The surface this binder covered was a largely helical face of a PIN domain-containing protein from Methylocystis, where leucine, isoleucine, phenylalanine and proline side chains lay among charged and polar ones, next to a short loop. The binder was a 73-residue minibinder that met this face with three helices.

Target sequence: MLDTNISSFIIRKASEPLKRHLEKTPPADLSVSVLTEAELRFGVAKTAHATNLARLVENFLSHVAILPWTSEAAAEYALLRCDPAAKGLSLTNMDMLIAAHARAAGAVLVTNDAALLKLAPIMKVVDWTRDS

Starting binder sequence: MSGEEEEEEERKTRRFYYMISNEKYDLIDRFDRVMAALGLSEERDSALFARFYDELIEGRFDEARAIIREAAA

Predicted structure:
């Protein structure tokens, strides 16, 4: 599962490690949360005359599975928010919702957020903007 | 170009690899710099911007470069 920041990198920003990881991954194995879709679509909606950004966002979304929010993801969010491993991290509610969605889906969360990467003890999380 | 599912999947796969290519990122950066230097924006010339991004998404990078050169002429 690609988080919103990694998705934004794929849309507009070169990263050689990210490109290498994407080249090794079947496109059918790429997913985003519907919450990442919401954040990308908000980025378009808040930008005046954003027809070109909208094109890039639609092209990106056409290549990934958009996973719907579920009651299982809501249960994982409640557990994650109460977990001692998540306490004291600088996580937004959106970050915790996306992380919980990845856990519920049995997906690896792909992010470069330092706070999300510290969840490694309780979930599968990787930074594709770094080698390995 | 009709409803042939297999041909459409091959085109979609090609567009994926164009989307993550270094040439795509380089062309976006060059286009942004040239448009800023000319005082052009999507607001002022939506057709020029639409042409550029359509060529870019389809991986027609030679055509995308030509659009930049024509605008800078």
């Amino acid at each position: 599962m690609l988080d919103t920041n990694i998705s934004s990198f794929i849309i507009r920003k070169a990263s050689e490690p990210l490109k290498r990881h994407l080249e090794k991954t079947p496109p059918a194995d790429l997913s985003v949360s519907v919450l990442t879709e919401a954040e990308l679509r908000f980025g378009v909606a808040k930008t005046a005359h954003a027809t070109n950004l909208a094109r890039l966002v639609e092209n990106f979304l056409s290549h990934v599975a958009i996973l719907p929010w579920t009651s299982e993801a809501a249960a994982e969010y409640a557990l994650l928010r109460c977990d001692p491993a998540a306490k004291g991290l600088s996580l937004t509610n959106m970050d915790m919702l996306i992380a919980a969605h990845a856990r519920a889906a049995g997906a690896v969360l792909v992010t470069n957020d330092a706070a999300l990467l510290k969840l490694a003890p309780i979930m599968k999380v990787v930074d594709w903007t770094r080698d390995s | 170009m009709s409803g042939e599912e297999e041909e459409e999947e091959e085109r979609k796969t090609r567009r994926f690899y164009y989307m993550i290519s270094n040439e795509k990122y380089d062309l976006i950066d060059r286009f942004d710099r040239v448009m800023a230097a000319l005082g052009l924006s999507e607001e002022r010339d939506s057709a020029l911007f639409a042409r550029f991004y359509d060529e870019l998404i389809e991986g027609r990078f030679d055509e995308a470069r030509a659009i930049i050169r024509e605008a800078a002429a």

The structures and binding effects here were all computed, so treat them as a model's plausible guesses, with no measurements behind them. Each variant was made from the template, meaning the best design up to that point. Residues belong to the binder unless marked as the target's.

The first variant was L48I, at a helix 3 position with no steady target contact. It was predicted to weaken binding greatly, and the model could not place the binder with confidence. Isoleucine branches close to the backbone and may have disturbed the binder's own packing, but the contacts offered no explanation.

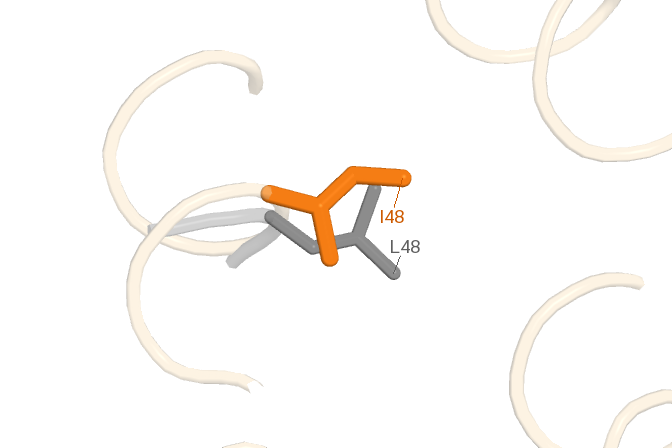
L48I, with no target residue close enough to draw; close-ups show the old side chain in gray, the new in orange and target residues in blue. Dashes in these pictures mark polar contacts in a single prediction; a bond that most other predictions lack is treated as absent in the text.

T13A changed a helix 1 threonine that also lacked a steady partner. By the model, this variant was less likely to bind. The alanine made no lasting contact either, while N22 stopped resting against target K19, so the effect may have been indirect.

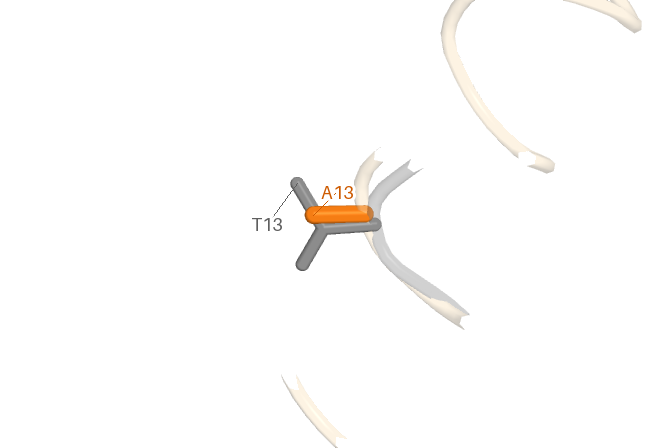
T13A, with no target residue near enough to show.

N22Q and F49L came together. N22, in helix 2, had hydrogen-bonded to target E16 and leaned on target K19, while F49, in helix 3, had only grazed target N52. The pair was predicted to weaken binding. Q22 hydrogen-bonded to target K19 instead, L49 packed against target N52, and I57 left target L56. The new contacts apparently did not repay the lost ones, though neither substitution could be blamed alone.

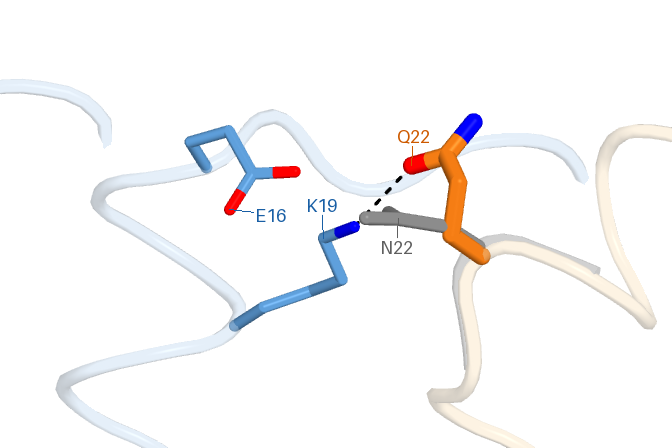
N22Q beside target E16 and K19.

Y53F removed the hydroxyl from a helix 3 tyrosine that lay against target N52 and L56. The model judged it far less likely to bind and found no reliable arrangement for the complex. The tyrosine had shown no hydrogen bond to the target, so its contacts did not account for so large a change.

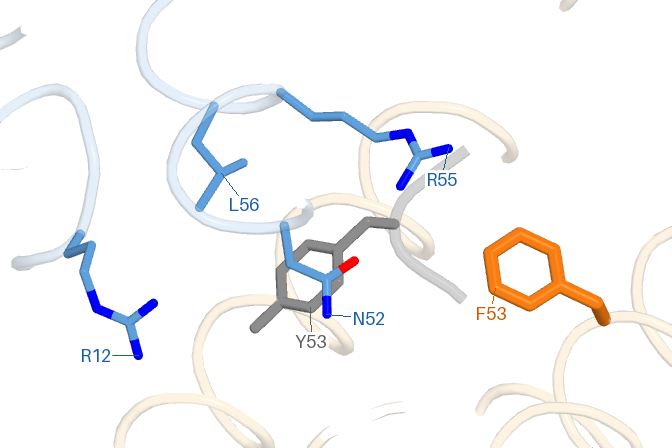
Y53F overlaid on the template's pose, with target R12, N52, R55 and L56.

The next variant paired E10R, at a helix 1 site without steady contacts, with N22D, at the asparagine touching target E16 and K19. Predicted binding was about the same, and the template stayed. R10 found no partner. D22 formed a salt bridge with target K19 but sat near the negative target E16, so attraction and repulsion may have cancelled.

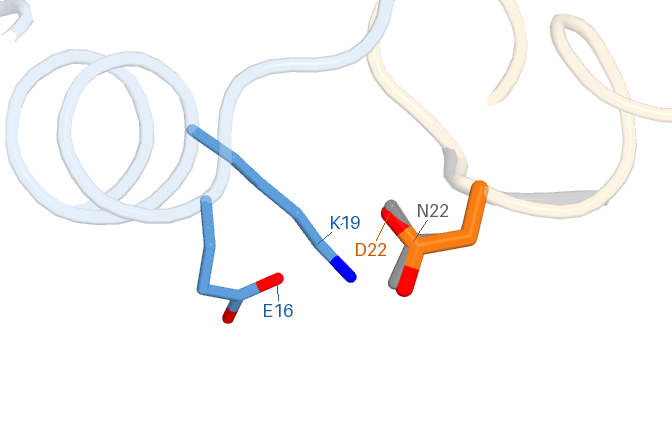
N22D with target E16 and K19.

R15Q and K24W replaced a helix 1 arginine that brushed target N59 and H63 and a helix 2 lysine that hydrogen-bonded to the backbone of target I10 and I11. Together they were predicted to strengthen binding, and this variant became the template.

Q15 only skimmed target H63, as W24 did target L56 and N59. Elsewhere, T13 and Y17 gained packing against target P27, and K12 gained a backbone hydrogen bond with target H63. M19 lost target I10, and N22 lost its earlier contacts with target E16 and K19. The benefit may have come from helix 1 settling differently, with neither substitution's share isolated.

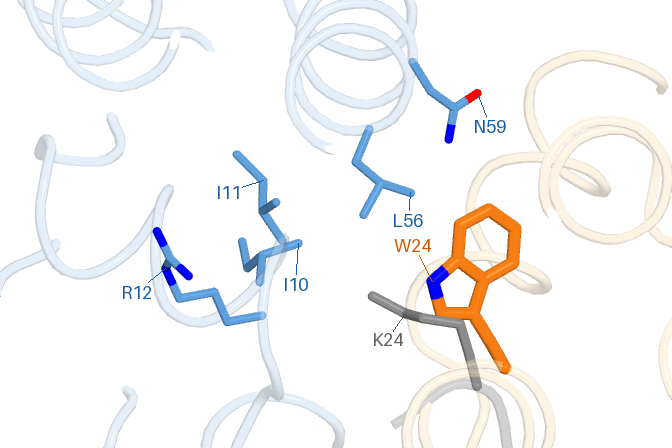
K24W with target I10, I11, R12, L56 and N59.

F49W and Y53M altered two helix 3 rings, both then resting on target N52, with Y53 also on target L56. Modelled binding hardly changed, and neither was kept. Both new side chains preserved those contacts, M53 added target R55, and I57 reached target N59. This patch seemed to accept more than one set of bulky, mostly nonpolar groups.

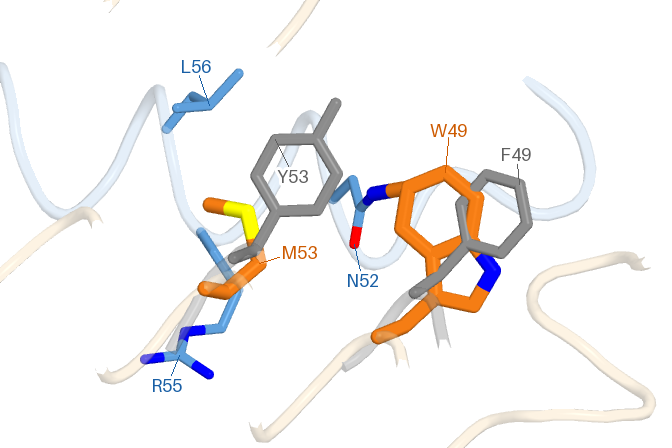
Y53M and F49W with target N52, R55 and L56.

D45E lengthened a helix 3 aspartate that had no consistent target partner. By the model, the variant was more likely to bind, and it became the template. E45 hydrogen-bonded to target N52, probably because the extra methylene brought the carboxylate within reach. Nearby, E42 traded contacts with target T51 and N52 for target H49, and F49 gained packing against target R55.

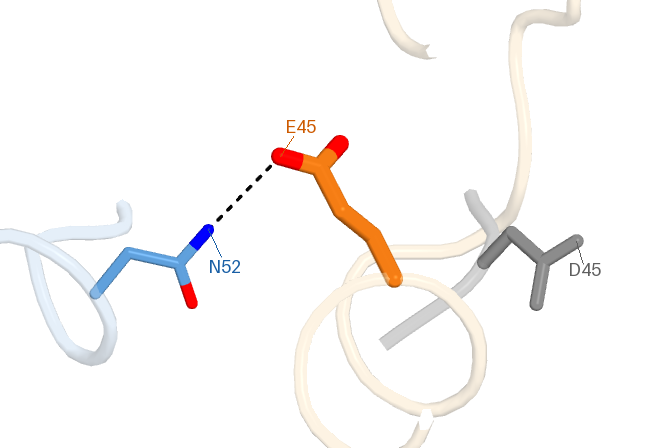
D45E next to target N52.

Y25I replaced a helix 2 tyrosine that hydrogen-bonded to the backbone of target I10 and A14 and lay along target R12, K13 and A14. This was predicted to weaken binding sharply. I25 made only glancing contact with target A14 and K19, presumably because it had neither the reach to cover the loop nor a group to bond with its backbone.

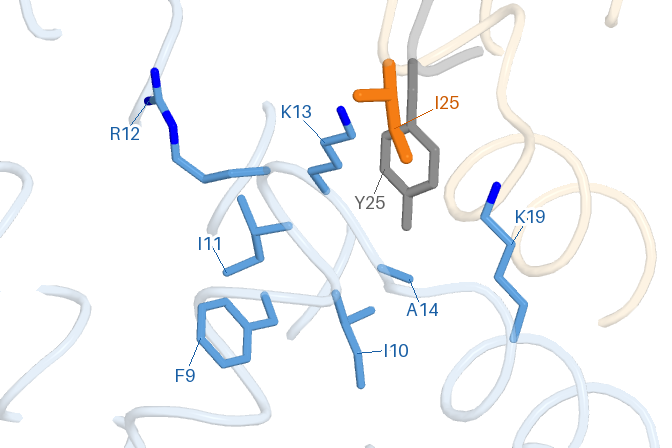
Y25I with target F9 through A14 and K19.

K12F was combined with A50M. K12, in helix 1, had a backbone hydrogen bond with target H63, and A50, in helix 3, scarcely reached target R55. The model made this variant less likely to bind. Yet F12 packed against target S62 and H63, M50 against target R55, Q15 against target H63 and Y25 against target K19. The added contacts did not explain the result, although greasy groups may have suited these polar partners poorly.

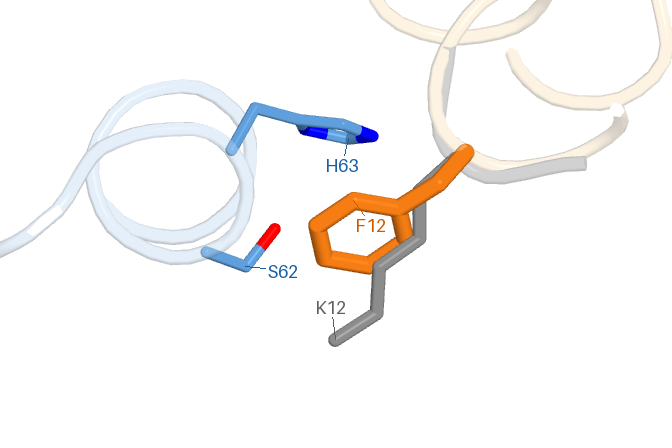
K12F beside target S62 and H63.

Y25F and A50L changed the tyrosine bonded to the backbone of target I10 and A14, and the alanine just touching target R55. The pair was predicted to weaken binding greatly. F25 still covered target R12, K13 and A14 but made no hydrogen bonds, L50 only brushed target R55, and I28 lost target L56. The missing hydroxyl was a likely cause, though A50L could have contributed.

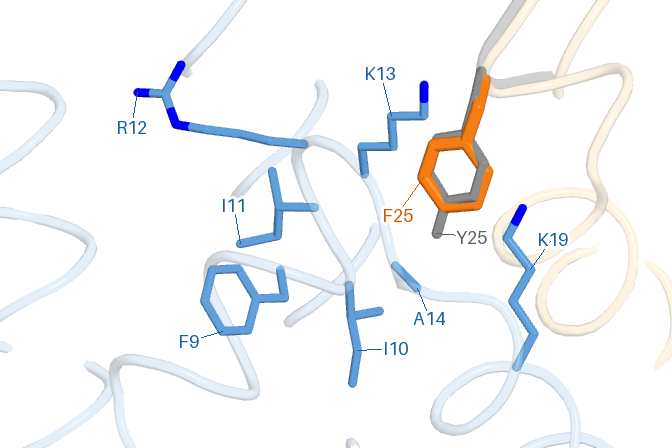
Y25F with target F9 through A14 and K19.

In the variant with T13N and F49H, the threonine had rested on target P27 and the phenylalanine on target N52, R55 and L56. It was less likely to bind, according to the model. N13 kept its partner, but the new histidine retained only target N52. E45 lost its bond to target N52 as D32 gained one, and Y53 shifted from target N59 to target N52. A smaller, more polar ring plausibly covered this helix less well, though it was not tested alone.

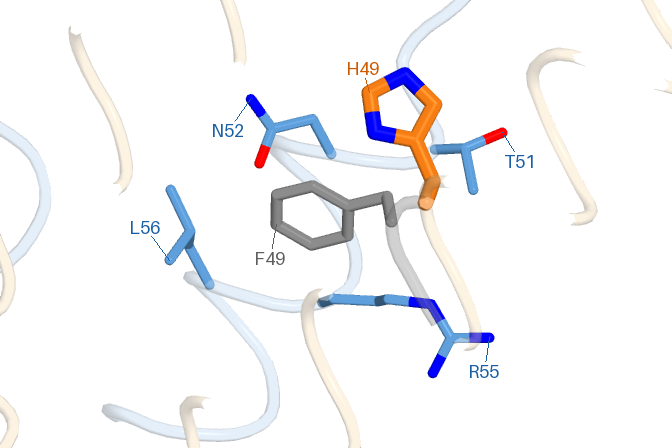
F49H with target T51, N52, R55 and L56.

I20R and E42T replaced a helix 1 isoleucine packed against target L22 and a helix 3 glutamate that touched and hydrogen-bonded to target H49. Binding was predicted to be much weaker, and no trustworthy pose emerged. A charge beside the leucine, a side chain too short for the histidine, or both could have been responsible.

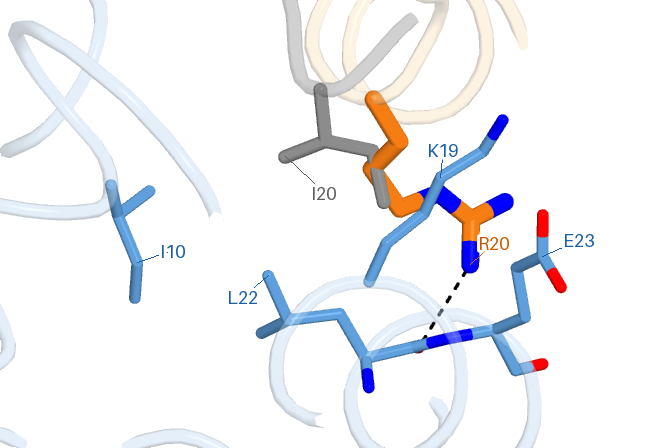
I20R with target I10, K19, L22 and E23.

N22D was then tried with Y53L. In this template, N22 hydrogen-bonded to target K19, while Y53 lay across target R55, L56 and N59 and hydrogen-bonded to the last. The pair was predicted to strengthen binding, and both substitutions entered the template.

D22 again formed a salt bridge with target K19 near target E16, and L53 kept target R55 and L56. Q15, A50 and I57 gained packing against target H63, R55 and N59 respectively, while K12 lost its backbone bond. The smaller leucine may have let helix 3 sit closer. N22D had appeared in a neutral variant before, but on a different template, so the credit remained uncertain.

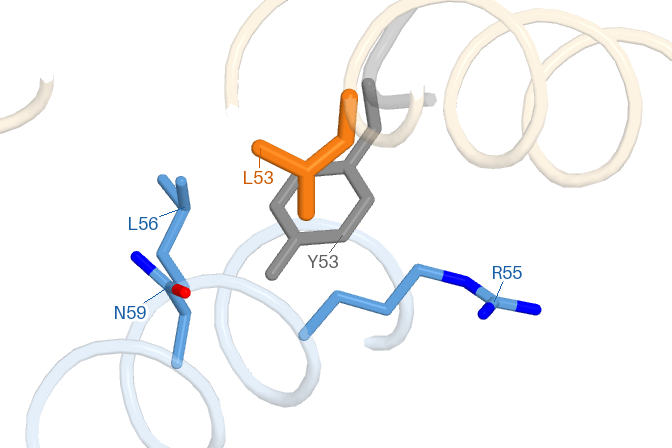
Y53L with target R55, L56 and N59.

K12R and Y17R both fell in helix 1, where K12 lightly touched target S62 and H63, and Y17 packed against target E23 and bonded to its backbone. The model found the variant about as likely to bind, and it was not carried forward. Binder R17 reproduced the tyrosine's contacts, binder R12 bonded to the backbone of target S62, and Q15 lost target H63, which looked like an even trade.

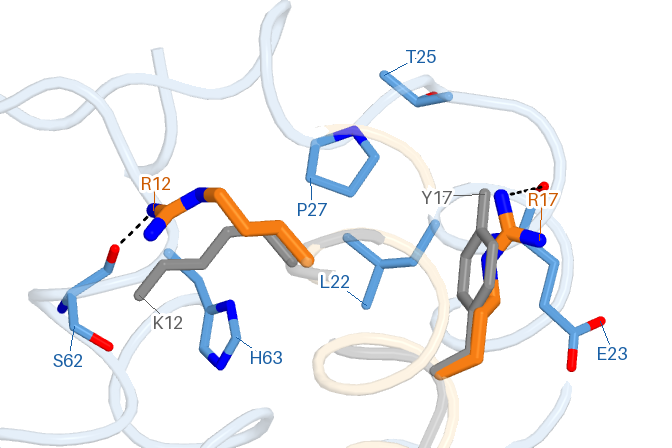
Y17R and K12R with target L22, E23, T25, P27, S62 and H63.

S46W enlarged a helix 3 serine that sat against target T51. It was predicted to weaken binding. W46 reached target T51 and R55, but A50 lost target R55, L53 lost target L56 and Q15 lost target H63. Despite new contacts for M19 and Y25, the bulky ring probably disrupted the fit of its neighbours.

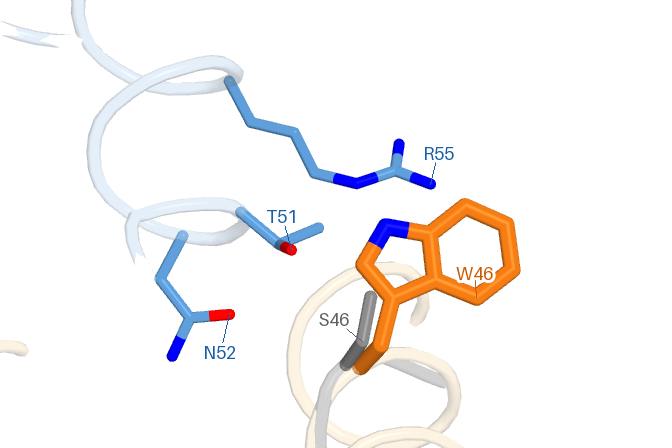
S46W with target T51, N52 and R55.

Y25T put threonine in place of the tyrosine that covered target R12 to A14 and bonded to the backbone there. The variant was less likely to bind, by the model. The threonine touched only target K13, and A50 and L53 lost target R55 and L56 respectively. Its hydroxyl presumably sat on too short a side chain to stand in for tyrosine's.

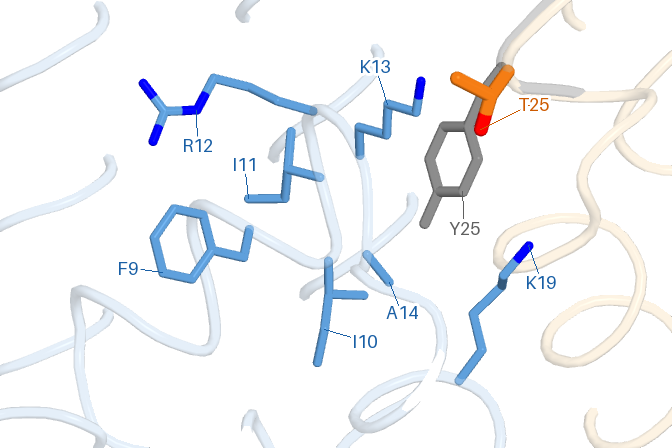
Y25T with target F9 through A14 and K19.

D22E and E45H changed the aspartate paired with target K19 and the glutamate bonded to target N52. They were predicted to weaken binding severely, leaving the binder's placement uncertain. Either polar contact may have depended on side-chain geometry, but the two effects could not be separated.

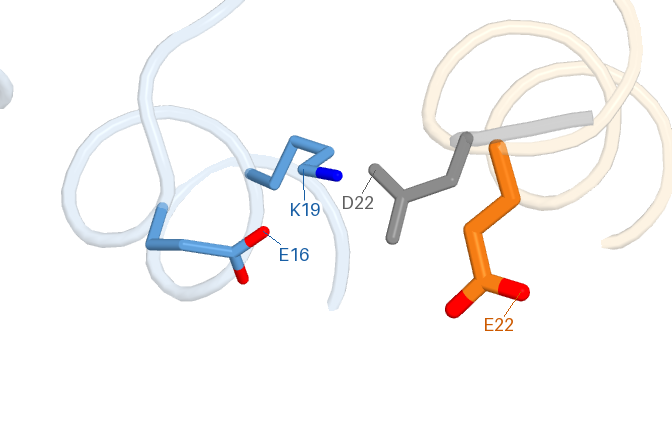
D22E overlaid on the template's pose, with target E16 and K19.

M19Q exchanged a helix 1 methionine that rested on target F60. The model rated it far less likely to bind and could not settle on a dependable complex. Glutamine is similar in length but polar, which suggested that this site needed a nonpolar side chain.

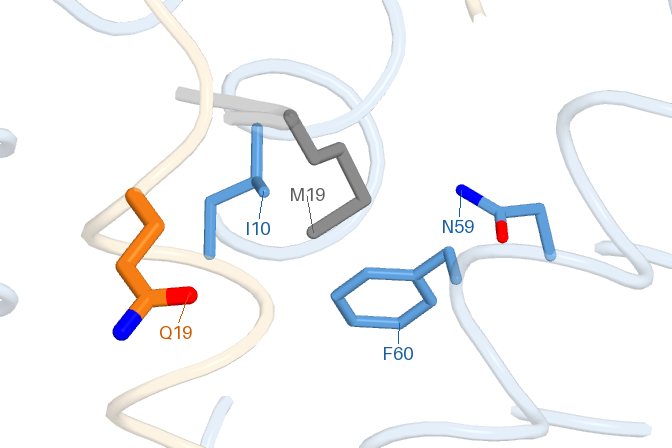
M19Q overlaid on the template's pose, with target I10, N59 and F60.

The best design overall carried R15Q, N22D, K24W, D45E and Y53L. By the model, it was far more likely to bind than the starting design, and its interface was confidently predicted.

Final binder sequence: MSGEEEEEEERKTRQFYYMISDEWYDLIDRFDRVMAALGLSEERESALFARFLDELIEGRFDEARAIIREAAA

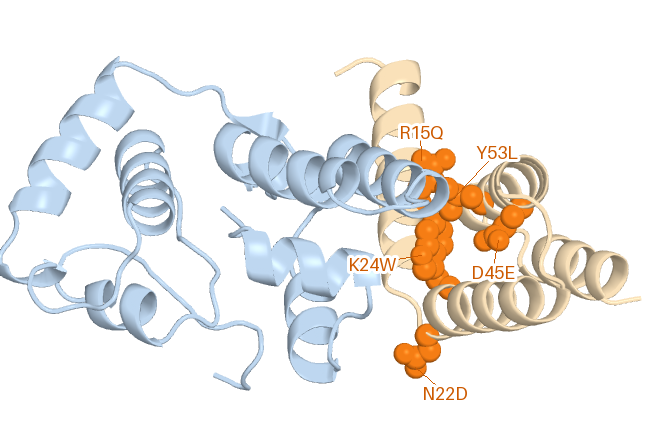
The final complex, with the target in pale blue, the binder in pale orange and side chains that differ from the start as orange spheres.

For this target, the predictions favored a nonpolar face on helix 1, with M19 against target F60 and I20 against target L22. F16, never varied, lay among target L22, P27, L30 and H63. On helix 2 they favored tyrosine at position 25, whose ring and hydroxyl could both cover the target loop and bond to its backbone. Aspartate at position 22 was accommodated beside target K19.

On helix 3, the preferred arrangement was a glutamate at position 45 long enough to reach target N52, a small residue at 46, and F49 and L53 over target R55 and L56. The predictions argued against shortening Y25, making position 19 polar, crowding position 46, or assuming that conservative substitutions such as L48I and Y53F were safe. Less certainly, since these came in pairs, they also disfavored a charge at position 20 and a polar ring at 49.